Substitution analysis of a minibinder against UPF0102 protein CME58_09620

A tryptophan on a helix near the N terminus marks the binding site on UPF0102 protein CME58_09620, accompanied by tyrosines, histidines and arginines. The binder is a 65-residue miniprotein that meets this surface with its first and third helices. All structures and binding effects described here are computed predictions, not measurements.

Target sequence: MRTVGQHWERCAEAYLSRQGLQSIARNFATRHGEIDLIMLDDHHIAFVEVRYRSASRFGDARLSVTAAKQRRVRRCAQSFLQTHPAWQSYPCRFDVIAYDAHRDVHEPLWLRAAFDTTTGMS

Starting binder sequence: SDNEEKDRYWDSLISFMEANAGNPARLREKRDAMKALLASGKAKDPDIIRTKIGYLEKFLADLAQ

Substitutions always refer to the binder. Each variant is built on and compared with the current lead, the best design up to that point.

(1) S15F replaces a helix 1 serine that only grazes target R53. For this variant, we expect weaker binding than for the starting design. The phenylalanine makes the same marginal contact, so the contacts do not explain the loss. S15 stays.

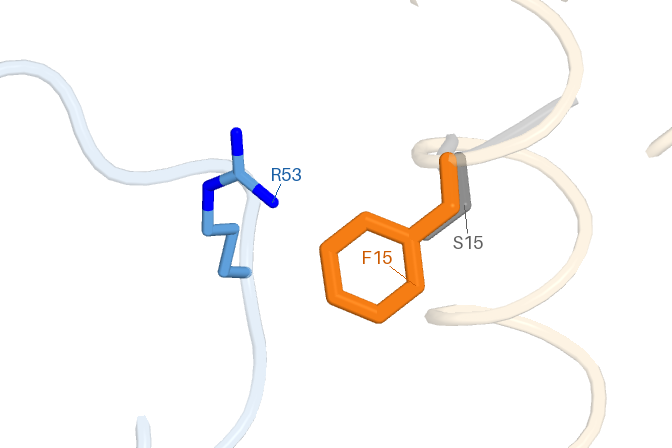
S15F is shown with the old side chain in gray, the new one in orange and target R53 in blue. Here and below, any dashes link polar atoms that lie close in one sampled model; some don't hold up in repeat predictions, and the text doesn't count them.

(2) T51K changes a helix 3 threonine that rests against target A101. Modeling places this variant below the current lead. The lysine lies along target H102 and R103 instead of A101. Exchanging a compact contact for a positive charge near an arginine is probably unfavorable, and T51 is retained.

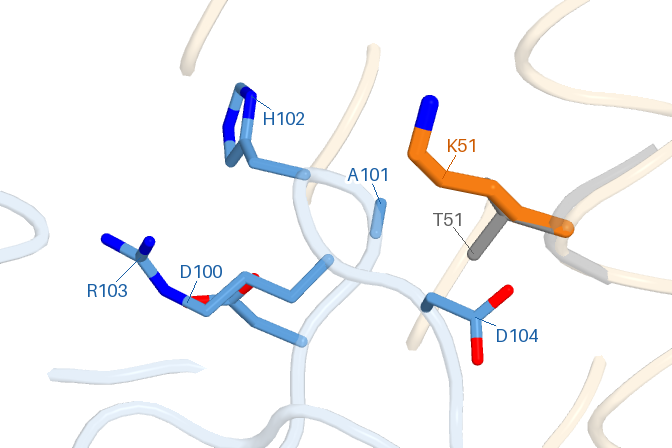
T51K is shown beside target residues D100 to D104.

(3) G54F adds an aromatic ring to helix 3, where the glycine has minimal contact with target V105. The substitution is predicted to compromise affinity severely. The variant cannot be placed reliably on the target, so its contacts are unknown. The ring may crowd the target loop around V105. G54 stays.

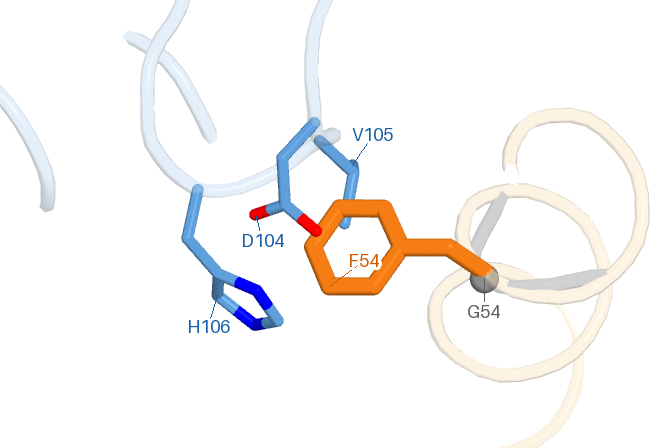
G54F is overlaid on the earlier design's pose, with target D104, V105 and H106.

(4) S15Q puts a longer polar side chain in place of the serine at the edge of target R53. With this change, the current lead is expected to be matched as a binder. The glutamine finds no lasting partner on the target, suggesting that one marginal residue simply replaces another. The lead is unchanged.

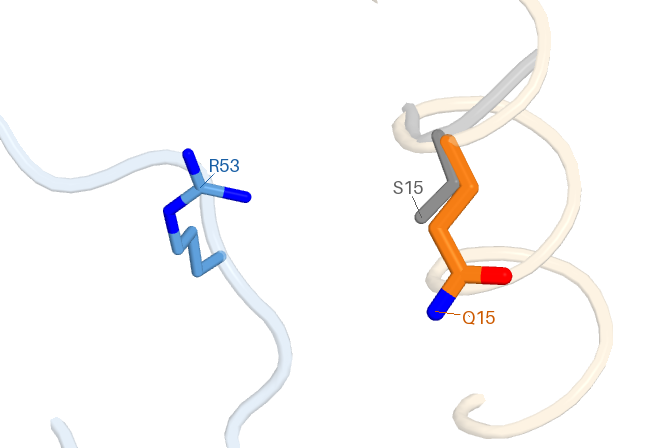
S15Q is shown with target R53.

(5) K6Y alters a helix 1 lysine that brushes target A101. When it is modeled, the stability of the complex is essentially unaffected. The tyrosine contacts target A101 and H102 and hydrogen-bonds to the A101 backbone, while binder Y55 gains contact with target D100. These additions bring no evident net benefit, and K6 is kept.

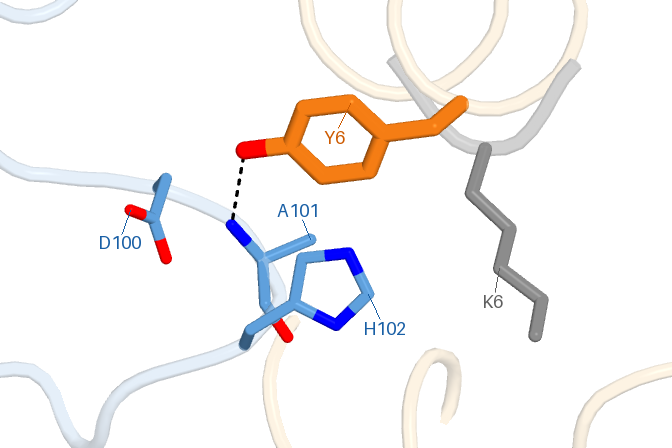
K6Y is shown with target D100, A101 and H102.

(6) Y55E replaces a helix 3 tyrosine that sits against target W8, Y99, D104 and V105 and hydrogen-bonds to the backbone of target D100 and R103. This variant is predicted to bind far more weakly than the current lead. No dependable binding pose emerges. A carboxylate would probably be costly to bury among aromatic rings and near target aspartates, and the variant is set aside.

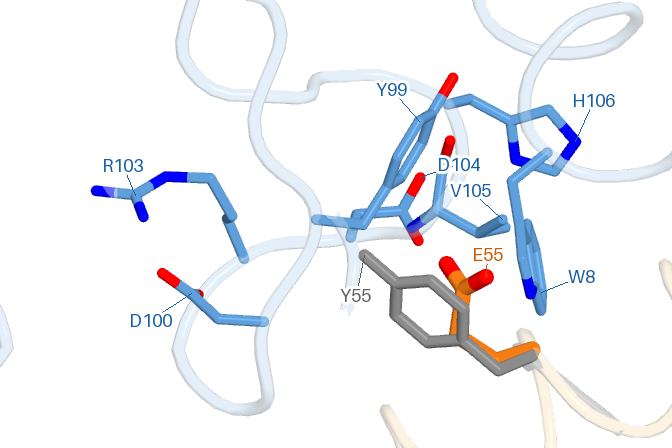
Y55E is overlaid on the earlier design's pose, with target residues including W8, Y99, D100 and D104.

(7) Y55F keeps the ring next to target W8 and Y99 but removes the tyrosine's hydroxyl. We expect weaker binding than for the current lead. The phenylalanine still meets target W8, Y99 and V105, but the backbone hydrogen bonds disappear, as does contact between binder I48 and target A101. A bulky ring here may need those bonds to offset the cost of accommodating it. The variant is not adopted.

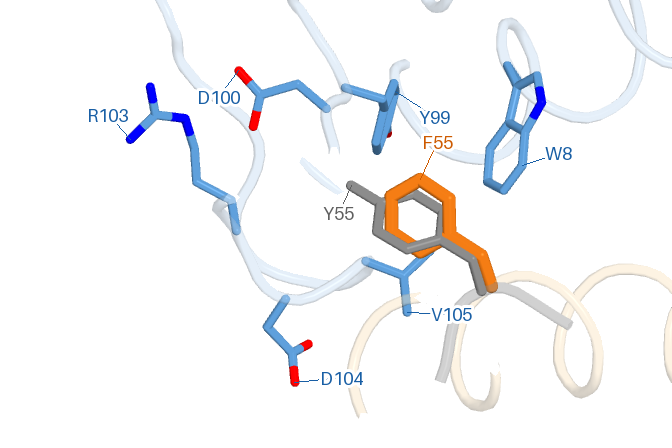
Y55F is shown with target W8, Y99, D100 and R103 to V105.

(8) K58S shortens a helix 3 lysine that lies against target C11 and V105. Modeling ranks this variant above the current lead. The serine keeps the V105 contact, gives up C11 and hydrogen-bonds to target H7. A short hydroxyl side chain plausibly suits the histidine better than a long, flexible cation does. K58S is carried forward.

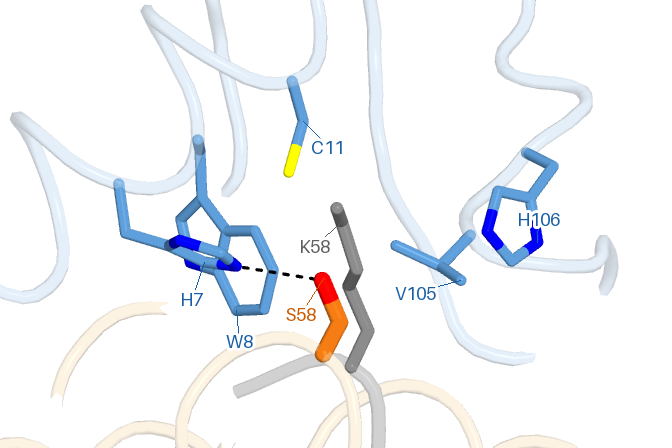
K58S is shown with target H7, W8, C11, V105 and H106.

(9) Y9Q/I48L changes a helix 1 tyrosine and a helix 3 isoleucine, neither in persistent contact with the target in the current lead. The pair is predicted to boost affinity greatly. Q9 remains off the interface, and L48 just reaches target A101. Binder W10 gains contact with target Y52, the binder F59 backbone hydrogen-bonds to target H7, and binder S15 loses a hydrogen bond to target R53. These shifts do not readily explain so large a gain, which may reflect altered helix packing. Neither substitution can be credited alone, and both are carried forward.

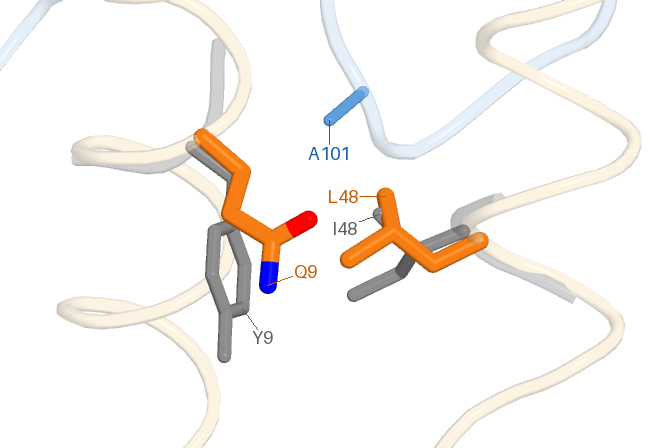
Y9Q/I48L is shown with target A101.

(10) Y55A truncates the tyrosine that now contacts target W8, Y99, D100, D104 and V105 and still bonds to the target backbone at D100 and R103. With this change, the current lead is expected to be outperformed. The alanine touches only target W8. Binder W10 trades packing with target Y52 for W8, binder I14 gains target R53, and binder D7 hydrogen-bonds to target H102. Binder M17 and S58 lose contact with target W8 and V105, respectively. Removing the ring without adding a charge may let helix 1 settle more favorably, at least in this background. Y55A joins the lead.

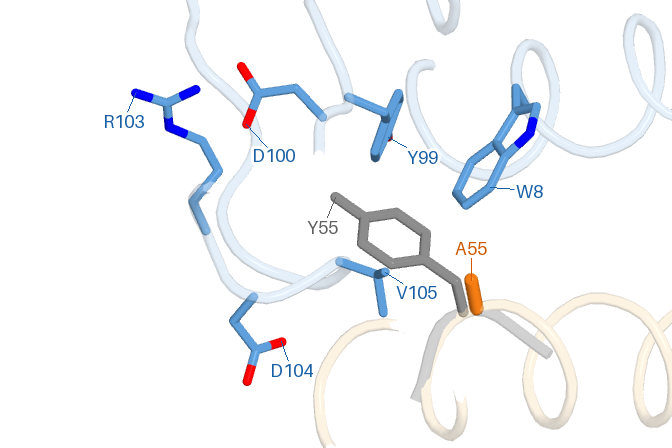
Y55A is shown with target W8, Y99, D100 and R103 to V105.

(11) M17V/T51K replaces a helix 1 methionine touching target V4 and the threonine touching target A101. In the model, the complex is destabilized. V17 preserves its contact, while K51 again shifts to target H102 and R103. The lysine is a likely contributor, given variant 2, but the valine's effect is not isolated. Neither is kept.

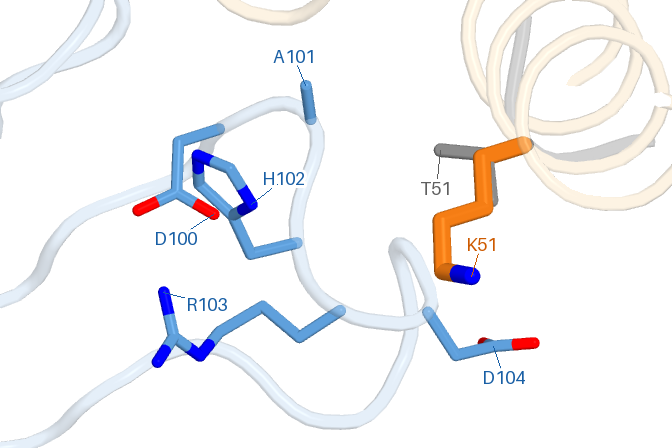
T51K is shown with target D100, A101, H102, R103 and D104.

(12) I14K/G54L changes a helix 1 isoleucine nestled among target W8, Y52 and R53, together with the glycine that skims target V105. This variant is predicted to bind much more weakly than the current lead. K14 retains target Y52 but brings a positive charge close to target R53, which loses its hydrogen bond to binder S15 and its salt bridge to binder E18. L54 only grazes target D104 and V105. Charge repulsion is a plausible cause, although bulk at position 54 may contribute. Both are discarded.

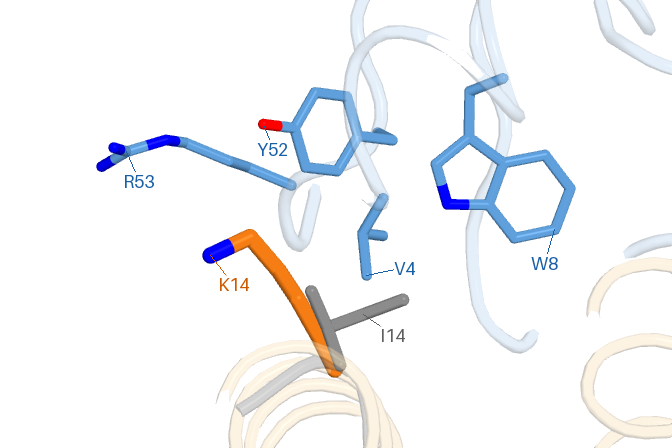
I14K is shown with target V4, W8, Y52 and R53.

(13) F59L replaces a helix 3 phenylalanine lying across target T3, V4 and H7. We expect binding on par with that of the current lead. The leucine keeps only target H7, adding a hydrogen bond to it through the binder backbone, and binder M17 loses target V4. The new bond may compensate for the reduced packing. F59 remains.

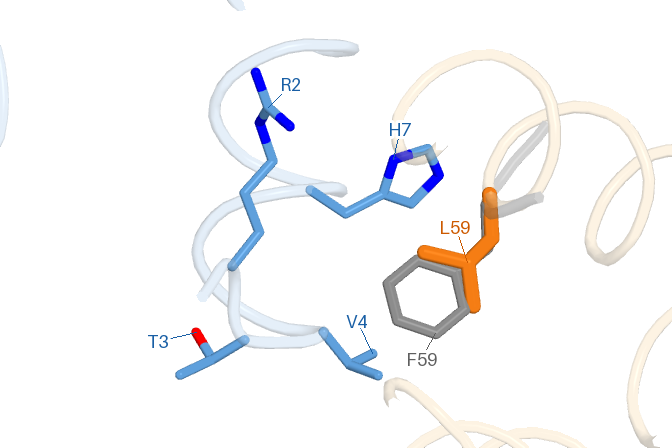
F59L is shown with target R2, T3, V4 and H7.

(14) L63V shortens a leucine near the end of helix 3 that lightly touches target R2. Modeling places the variant level with the current lead. The valine backbone hydrogen-bonds to that arginine, but this peripheral position appears to matter little. L63 stays.

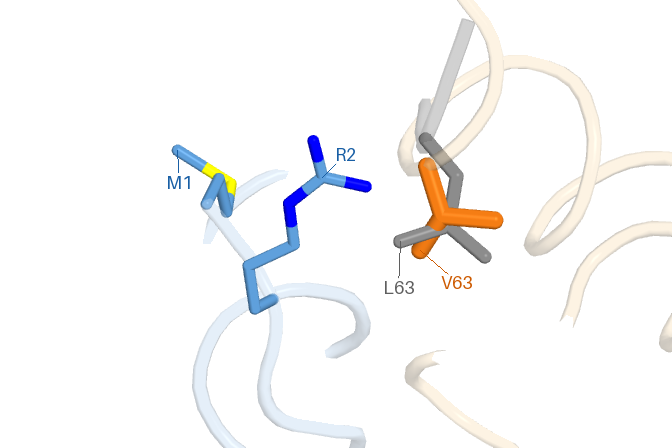
L63V is shown with target M1 and R2.

(15) M17W enlarges the methionine that rests on target V4. The substitution is predicted to reduce affinity. The tryptophan reaches target V4, H7 and W8, while binder I14 loses target W8 and binder F59 loses target V4. The indole seems to gain its contacts at its neighbors' expense, and M17 is retained.

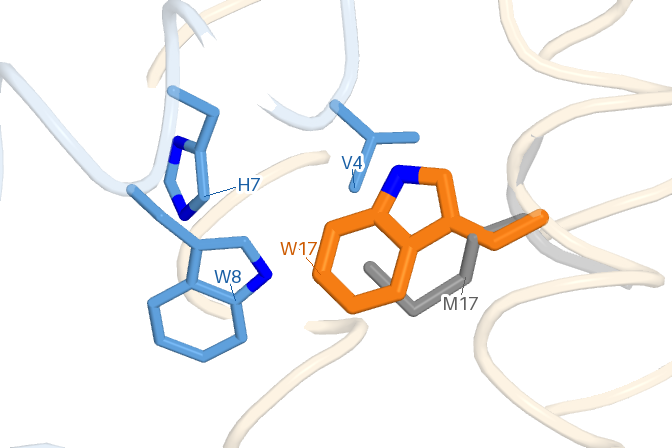
M17W is shown with target V4, H7 and W8.

(16) S58T/L63I alters the serine hydrogen-bonded to target H7 and the leucine at the fringe of target R2. With these changes, the current lead is expected to be equaled. T58 preserves the hydrogen bond and I63 remains marginal, consistent with two conservative replacements. The lead is unchanged.

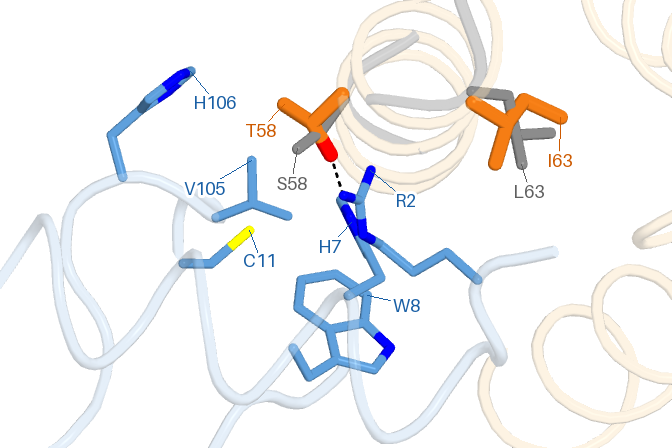
S58T/L63I is shown with target residues including R2, H7 and V105.

The best design overall is variant 10, which carries Y9Q/I48L/Y55A/K58S. It is predicted to bind far more strongly than the starting design, and its interface is modeled with confidence.

Final binder sequence: SDNEEKDRQWDSLISFMEANAGNPARLREKRDAMKALLASGKAKDPDLIRTKIGALESFLADLAQ

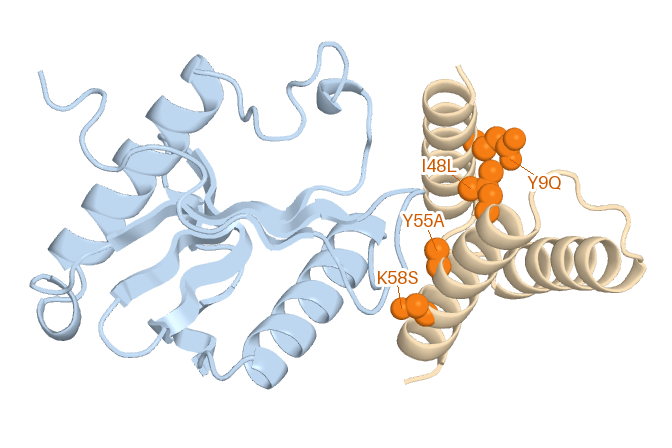
The final complex is shown with the target in pale blue, the binder in pale orange and side chains that differ from the start as orange spheres.

The predictions favor a hydrophobic center on helix 1, bordered by polar contacts. Binder W10 lies against target W8, Y99, D100 and A101, and binder I14 against target W8, Y52 and R53. Around them, binder D7 and D11 hydrogen-bond to target H102 and S54, respectively, while binder S15 and E18 engage target R53. The roles of binder D7, W10, D11 and E18 rest on modeled contacts alone, as does that of D62 on helix 3, which forms salt bridges with target R2 and R10.

Elsewhere on helix 3, the predictions mostly favor small side chains: threonine at 51, glycine at 54, alanine at 55 against target W8, and a short hydroxyl residue at 58 for target H7. Position 59 accepts phenylalanine or leucine, and position 63 tolerates several aliphatic residues. The models disfavor lysine near the target's arginines (position 51, and probably 14), glutamate or phenylalanine at 55, and large aromatic residues at 15, 17 and 54. On this surface, a side chain that leaves room for its neighbors can be predicted to do better than one that makes more contacts of its own.